# Designing a minibinder against a Kutzneria DUF3224 protein

The target is a DUF3224 domain-containing protein from Kutzneria.

Target sequence: MSTFRYTRWDEKTVAEAEGGPKVAHADVDFVYEGPLTGESRAQLLLHYRPDGTGTFVGYELLTGSFDGEPGSFVLAHNGTFDADGIESTFEIRSGTEVRGAGGYKSGPSQEVPYTITSR

Starting binder sequence: DVEALFAALDAFDEDGESVPEFFLFQYRHYKRRYRRLEEDGDSDDDEEELEKIEEALRALLALFQFLRNQ

Predicted structure:
């Protein structure tokens, strides 16, 4: 029930060292269902280690609702990825306030279940 | 047929620029695990694991095809 789907993922290398680390920028569209609903666009910076694992941070702007409250919400992400998949935690922000937090952990899938961990 | 699945995914891996690097890393990981179990596995638990890996690979192919058509 609580899911999001990727609907566009545009990723470009920002900086890299041959045989070393890589920094990339991903511009990603999502569609949410559940406690979060609506459409969003995220800007993520990804750190790829030479072994292909890494981390990411970024901001996602969701237009829709959180727990039935309509509005625009920023999700502030901090996550990791490895051979098993992607994991993230995020804060949910509106105006000057933190409205909640959530996260996800997913293997390969266009559609990803998420949880709200605090409100 | 798993060999056809690998051929399709290998084509995305060879292209390199059509999908995010992270998802190609996942493909390579699942392919290696499949080949290892295919070579060494012989139990009911191993057969179940092969089926789960194949499902993950099919999800990756669907994702790659979707992202290419952006």
């Amino acid at each position: 029930m609580s899911t999001f789907r990727y609907t566009r993922w545009d990723e470009k290398t920002v900086a890299e060292a041959e045989g070393g680390p890589k920094v990339a920028h991903a511009d990603v569209d999502f569609v949410y269902e559940g406690p979060l609903t609506g459409e969003s666009r995220a800007q993520l910076l990804l750190h790829y280690r030479p072994d292909g694992t890494g981390t990411f941070v970024g901001y996602e702007l969701l237009t829709g609702s959180f727990d039935g409250e309509p509005g625009s919400f920023v999700l502030a992400h901090n996550g990791t990825f490895d051979a098993d998949g992607i994991e993230s935690t995020f804060e949910i922000r509106s105006g000057t306030e933190v409205r909640g937090a959530g996260g996800y952990k997913s293997g390969p899938s266009q559609e990803v279940p998420y949880t709200i961990t605090s409100r | 047929d798993v060999e056809a699945l690998f051929a399709a995914l290998d084509a995305f891996d060879e292209d390199g620029e059509s999908v995010p690097e992270f998802f190609l890393f996942q493909y390579r990981h699942y392919k290696r695990r499949y080949r290892r179990l295919e070579e060494d596995g012989d139990s009911d638990d191993d057969e179940e694991e092969l089926e789960k890996i194949e499902e993950a690979l099919r999800a990756l192919l669907a994702l790659f095809q979707f992202l290419r058509n952006q």

All structures and outcomes here are computed predictions, and none has been checked by experiment.

## 1. Positions 21 and 70

The starting binder serves as the template, and the first mutant changes E to Q at position 21 and Q to N at position 70. Binder E21 forms a salt bridge with target K22 and rests on target Y48, while binder Q70 touches target R8.

Predicted binding is essentially unchanged, so the template stays. Q21 keeps only the Y48 contact, and N70 just grazes target T7 and R8. The salt bridge appears to contribute little.

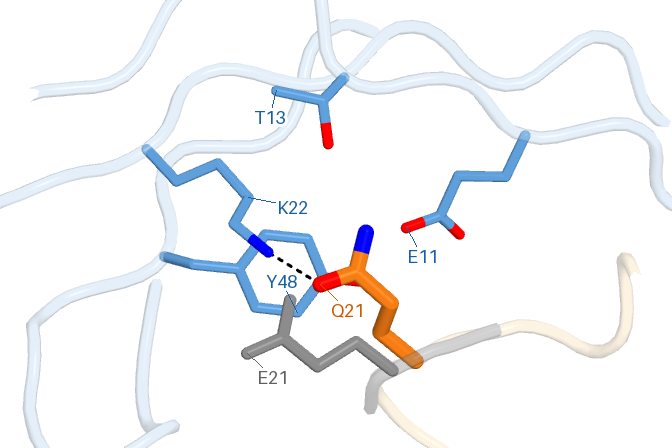
E to Q at position 21 near target K22 and Y48, with the old side chain gray, the new one orange and target residues blue. The close-ups each come from a single predicted structure, whose polar contacts are dashed; only those that persist from model to model count as bonds in the text.

## 2. Positions 56 and 66

Next come A to I at position 56 and F to I at position 66, both in helix 3. Binder A56 brushes target P108, and F66 lies against target T7 and Q110.

The mutant is neither a better nor a poorer predicted binder and is set aside. I56 meets P108 more fully, I66 loses T7, and binder Q70 gains a hydrogen bond to the backbone of target W9. Gains and losses may cancel.

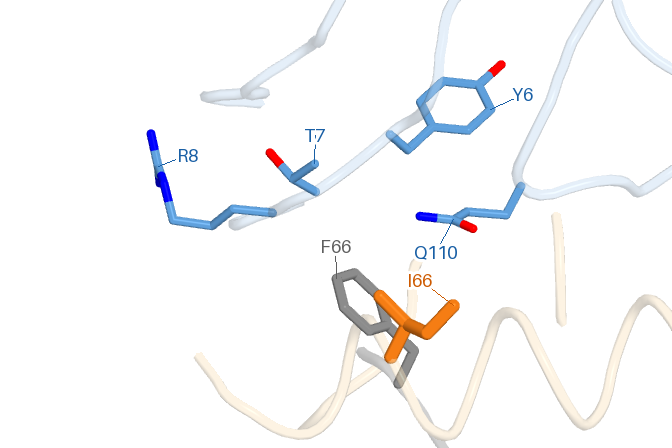
F to I at position 66, beside target T7 and Q110.

## 3. Positions 59, 60, 66 and 67

This mutant combines A to F at position 59, L to P at position 60, F to Y at position 66 and L to E at position 67. Binder L60 and, faintly, A59 touch target P108; F66 meets target T7 and Q110, and L67 meets target W9.

It is a poorer predicted binder and is dropped. It cannot be placed reliably on the target, so its contacts are unknown. Proline may disrupt helix 3, or glutamate may suit a nonpolar contact badly, but neither effect is isolated.

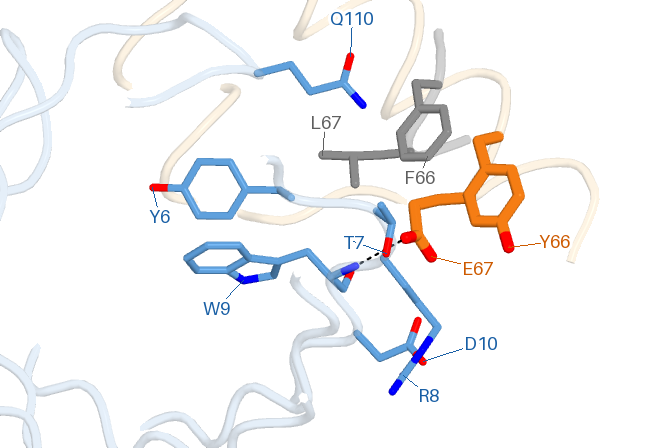
L to E at position 67 and F to Y at position 66, near target T7, W9 and Q110.

## 4. Position 25

The only substitution is F to Y at position 25, where the ring extends from helix 2 onto target G52, D82 and A83.

Predicted binding holds level, and the template keeps F25. Tyrosine preserves those contacts and hydrogen-bonds to the backbone of target D51. That bond may merely replace one with water.

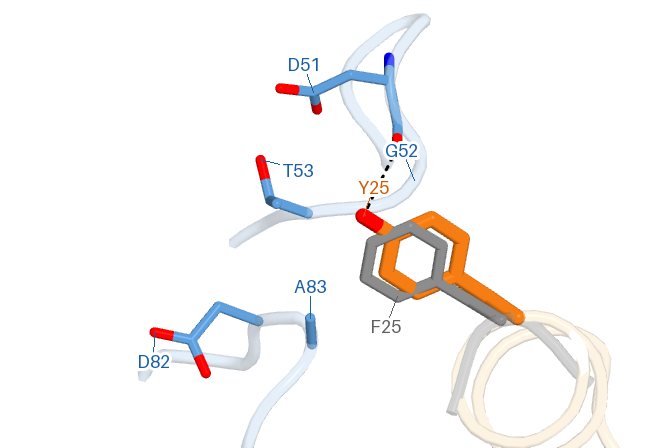
F to Y at position 25, among target D51, G52, D82 and A83.

## 5. Position 63

Here the substitution is L to F at position 63 in helix 3, where leucine touches target Q110.

The result is a far better predicted binder and becomes the template. F63 reaches target Y6 and S109 as well as Q110, so the broad ring probably fills space that leucine leaves open. Other contacts shift too: binder F23 moves from target W9 to P108, and binder Q26 gains a hydrogen bond to the backbone of target D82.

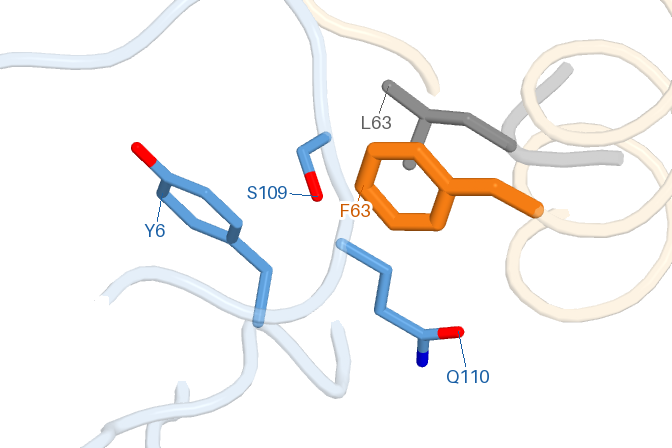
L to F at position 63, with target Y6, S109 and Q110.

## 6. Positions 20 and 67

This mutant pairs P to K at position 20 with L to V at position 67. Binder P20 sits in a loop against target W9, and L67 now lies along target T7 and R8.

A far poorer predicted binder results, with no dependable binding arrangement, and the template stands. Lysine gives up a rigid ring suited to the face of tryptophan, and valine is shorter and less comfortable in a helix than leucine. Either could be responsible.

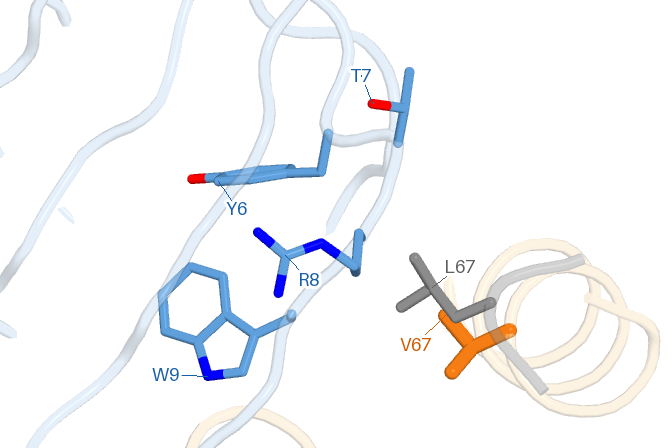
L to V at position 67, alongside target T7 and R8.

## 7. Position 26

The substitution is Q to K at position 26 in helix 2. Glutamine hydrogen-bonds to the backbone of target D82 and G85 and touches target A83, D84, G85 and P108.

This is a much poorer predicted binder, so Q26 stays. Lysine turns to target I86 and hydrogen-bonds to target S106 and the G107 backbone, while binder F22 loses its packing against target Y48 and binder F23 leaves P108. The new bonds may not repay the cost of confining a charge and disturbing its neighbours.

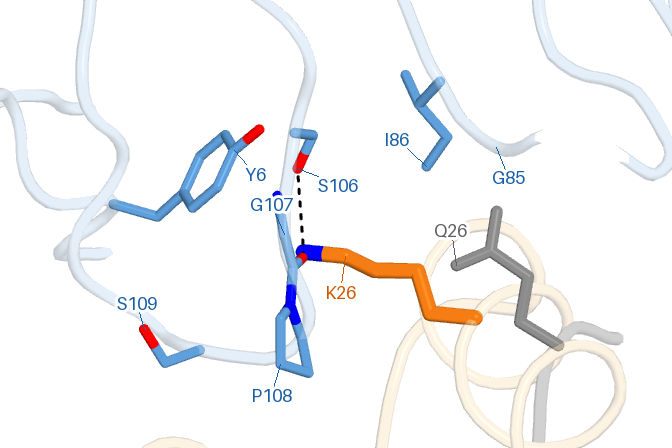
Q to K at position 26, near target I86, S106 and G107.

## 8. Positions 18 and 26

Now S to G at position 18 accompanies Q to M at position 26. Binder S18, in a loop, skims target W9, while Q26 lies between the target's D82 to G85 segment and P108.

The mutant is a better predicted binder, and both substitutions enter the template. G18 still only skims W9, and M26 touches A83, G85 and P108 without glutamine's hydrogen bonds. A flexible nonpolar side chain may suit this gap, though a freer loop at position 18 could also help.

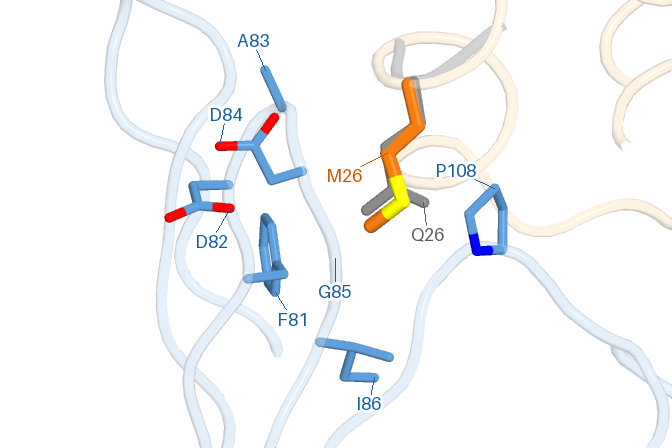
Q to M at position 26, with target A83, G85 and P108.

## 9. Positions 22 and 23

Two neighbours in helix 2 change: F to P at position 22 and F to H at position 23. Binder F22 contacts target W9, L46, Y48, F81 and I86, with a hydrogen bond from its backbone to Y48. Binder F23 touches target Y6 and P108.

Together they give a better predicted binder, which becomes the template. P22 retains contact with Y48, F81 and I86. H23 lies against Y6 and I86 and hydrogen-bonds to target S106 and the G107 backbone. Histidine plausibly supplies polar partners without needing a charge, and proline is often tolerated near a helix's start, but their contributions cannot be separated.

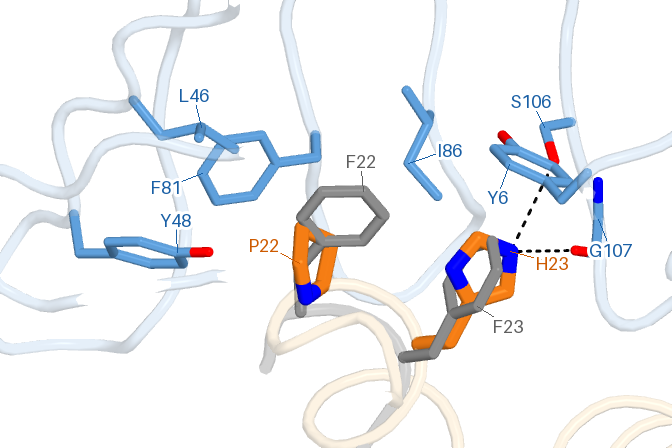
F to P at position 22 and F to H at position 23, with target Y6, Y48, F81, I86 and S106.

## 10. Positions 17, 25, 29 and 63

The substitutions are E to K at position 17, F to H at position 25, H to N at position 29 and F to L at position 63. Binder E17 has no lasting target contact, and F25 spans target D51, G52, T53, D82 and A83. Binder H29 touches A83, and F63 touches target Y6 and Q110.

The mutant is a poorer predicted binder and is not kept. K17 stays off the target and N29 keeps A83, but H25 loses D51 and T53, and L63 loses Y6. Reversing the gain at position 63 is a likely contributor.

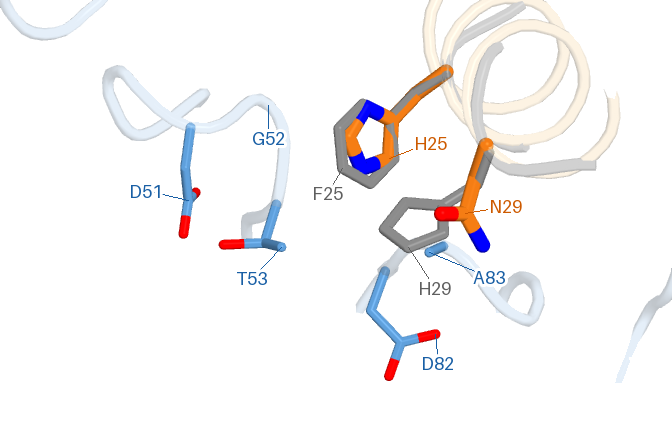
F to H at position 25 and H to N at position 29, near target G52, D82 and A83.

## 11. Positions 59, 65, 66 and 70

This mutant carries A to L at position 59, Q to T at position 65, F to V at position 66 and Q to N at position 70. Binder A59 touches target P108, Q65 has no regular target partner, F66 meets target T7 and Q110, and Q70 hardly reaches T7.

It is a better predicted binder, and all four are carried forward. L59 rests on P108, T65 remains off the target, V66 keeps Q110, and N70 hydrogen-bonds to the T7 backbone. Binder L60 also gains a hydrogen bond between its backbone and that of P108. Helix 3 seems to seat more closely, although no single substitution can take the credit.

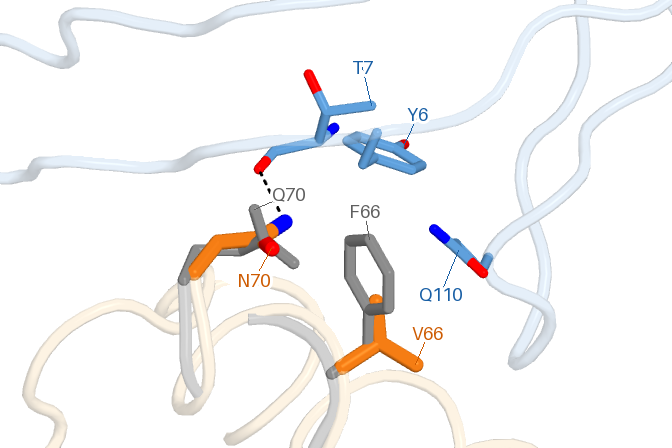
F to V at position 66 and Q to N at position 70, with target Y6, T7 and Q110.

## 12. Positions 20 and 21

Next are P to Y at position 20 and E to A at position 21. Binder P20 rests on target W9, while E21 touches target Y48 and hydrogen-bonds through its backbone to target E11.

The pair makes a far poorer predicted binder and is discarded. Y20 moves to target K22 and Y48, and A21 takes over W9 without the E11 bond. This exchange of partners suggests that the start of helix 2 is displaced.

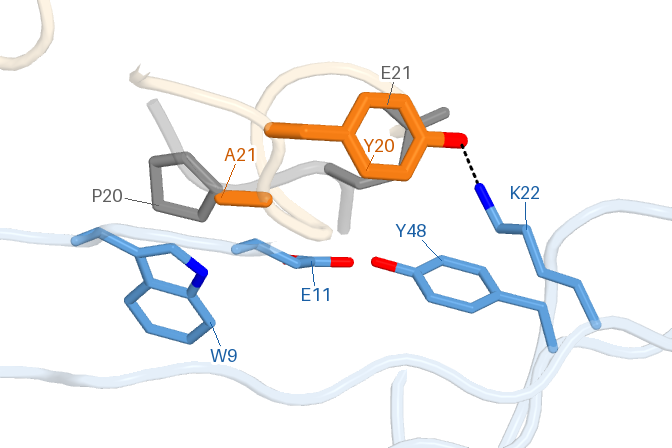
E to A at position 21 and P to Y at position 20, among target W9, E11, K22 and Y48.

## 13. Position 63

The single substitution is F to V at position 63, whose ring contacts target Y6, S109 and Q110.

Valine yields a much poorer predicted binder, so F63 remains. V63 touches the same residues, and its partners alone do not explain the drop. However, binder H23 loses target I86 and its bonds to target S106 and G107, turning toward target Y6 and W9. The large ring may help hold that histidine in place.

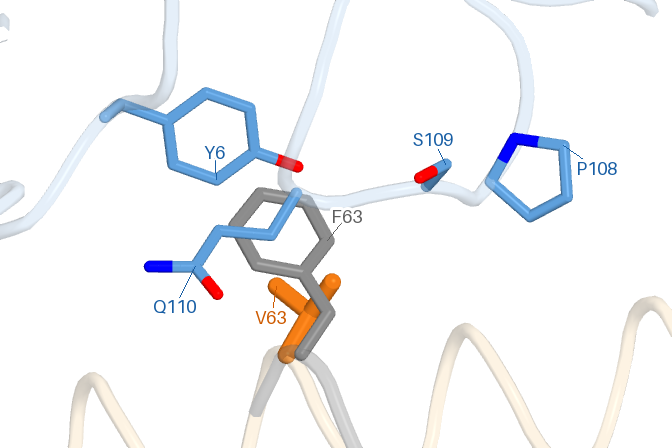
F to V at position 63, beside target Y6, S109 and Q110.

## 14. Positions 25 and 59

Here F to S at position 25 joins L to V at position 59. Binder F25 covers target D51 to T53, D82 and A83, and L59 lies on target P108.

The template is retained, as this is a poorer predicted binder. S25 only grazes G52. V59 touches target P108 and S109, but binder L60 loses its backbone bond to P108. Uncovering the patch beneath F25 is a plausible cause, though valine may share the blame.

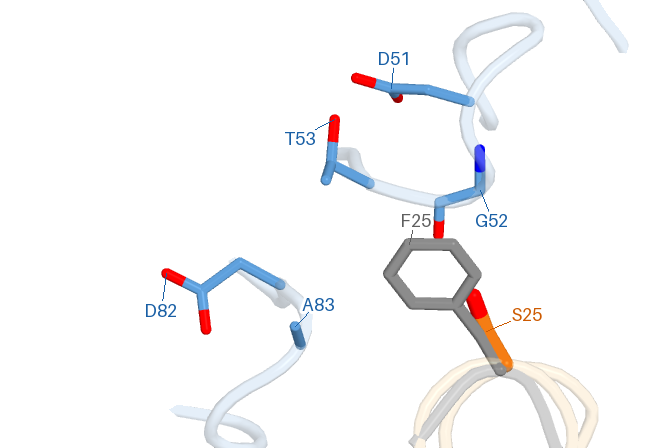
F to S at position 25, with target D51, G52, T53, D82 and A83.

## 15. Positions 26 and 63

This mutant has M to Y at position 26 and F to L at position 63. Binder M26 now touches target G107 and P108, and F63 meets target Y6, S109 and Q110.

It is a far poorer predicted binder and is rejected. No trustworthy placement emerges. Leucine is already the weaker predicted choice at position 63, and a stiff tyrosine may crowd the space that methionine fits.

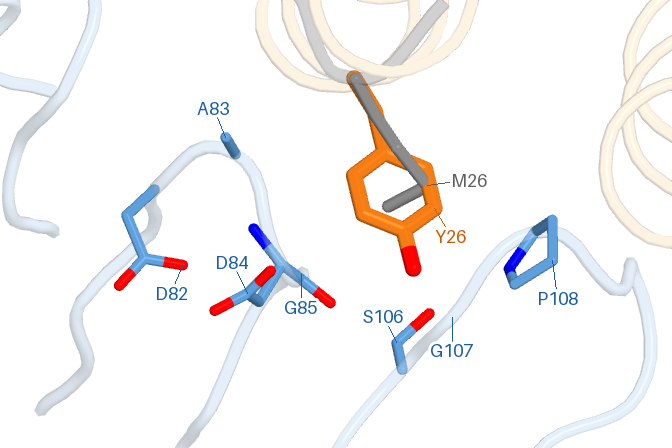
M to Y at position 26 near target G107 and P108, with the mutant overlaid on the template's pose.

## 16. Positions 26, 63, 67 and 70

The substitutions are M to G at position 26, F to L at position 63, L to V at position 67 and N to I at position 70. Binder M26 and F63 together cover target Y6 and G107 to Q110. Binder L67 lies along target Y6 to R8, and N70 bonds to the T7 backbone.

The outcome is a much poorer predicted binder, leaving the template as it is. Its position on the target is uncertain. Shrinking three nonpolar side chains and removing an amide probably weakens the modelled grip of both helices.

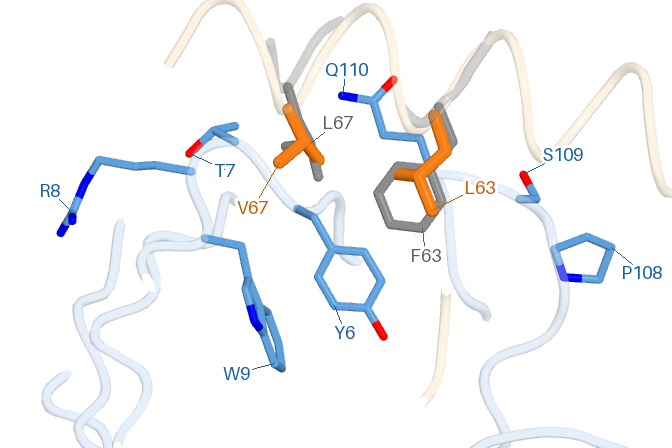
F to L at position 63 and L to V at position 67 near target Y6, T7, R8 and Q110, with the mutant overlaid on the template's pose.

## What the target wants from a binder

The best design is mutant 11, which also carries the substitutions of mutants 5, 8 and 9. It is a far better predicted binder than the start, with a confidently modelled interface.

Final binder sequence: DVEALFAALDAFDEDGEGVPEPHLFMYRHYKRRYRRLEEDGDSDDDEEELEKIEEALRLLLAFFTVLRNN

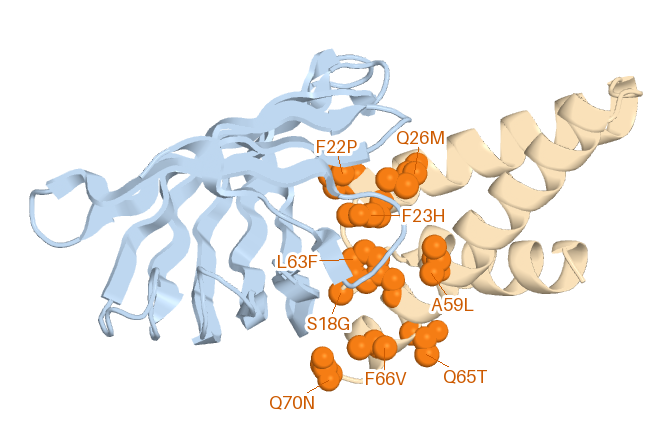
The whole final complex, with the target pale blue, the binder pale orange and side chains that differ from the start as orange spheres.

The predictions most clearly favor phenylalanine at binder position 63, against target Y6, S109 and Q110; leucine and valine each fare far worse. Around it, they favor nonpolar side chains at positions 59 and 60 on target P108, with V66, L67 and a hydrogen-bonding N70 further along, although this evidence comes from combined substitutions.

In and just before helix 2, the favored set is P20 on target W9, P22 on target Y48, F81 and I86, and H23 bonding to target S106 and G107. Position 25 takes phenylalanine or tyrosine, and position 26 a flexible, uncharged side chain such as methionine. The salt bridge to target K22 and an extra hydrogen bond from position 25 bring no evident predicted benefit.

The predictions argue against lysine at position 26 and smaller aliphatic residues at position 63. Less certainly, since these changes come with others, they disfavor replacing P20 or L67, shrinking F25, placing glycine or tyrosine at position 26, and putting proline within helix 3.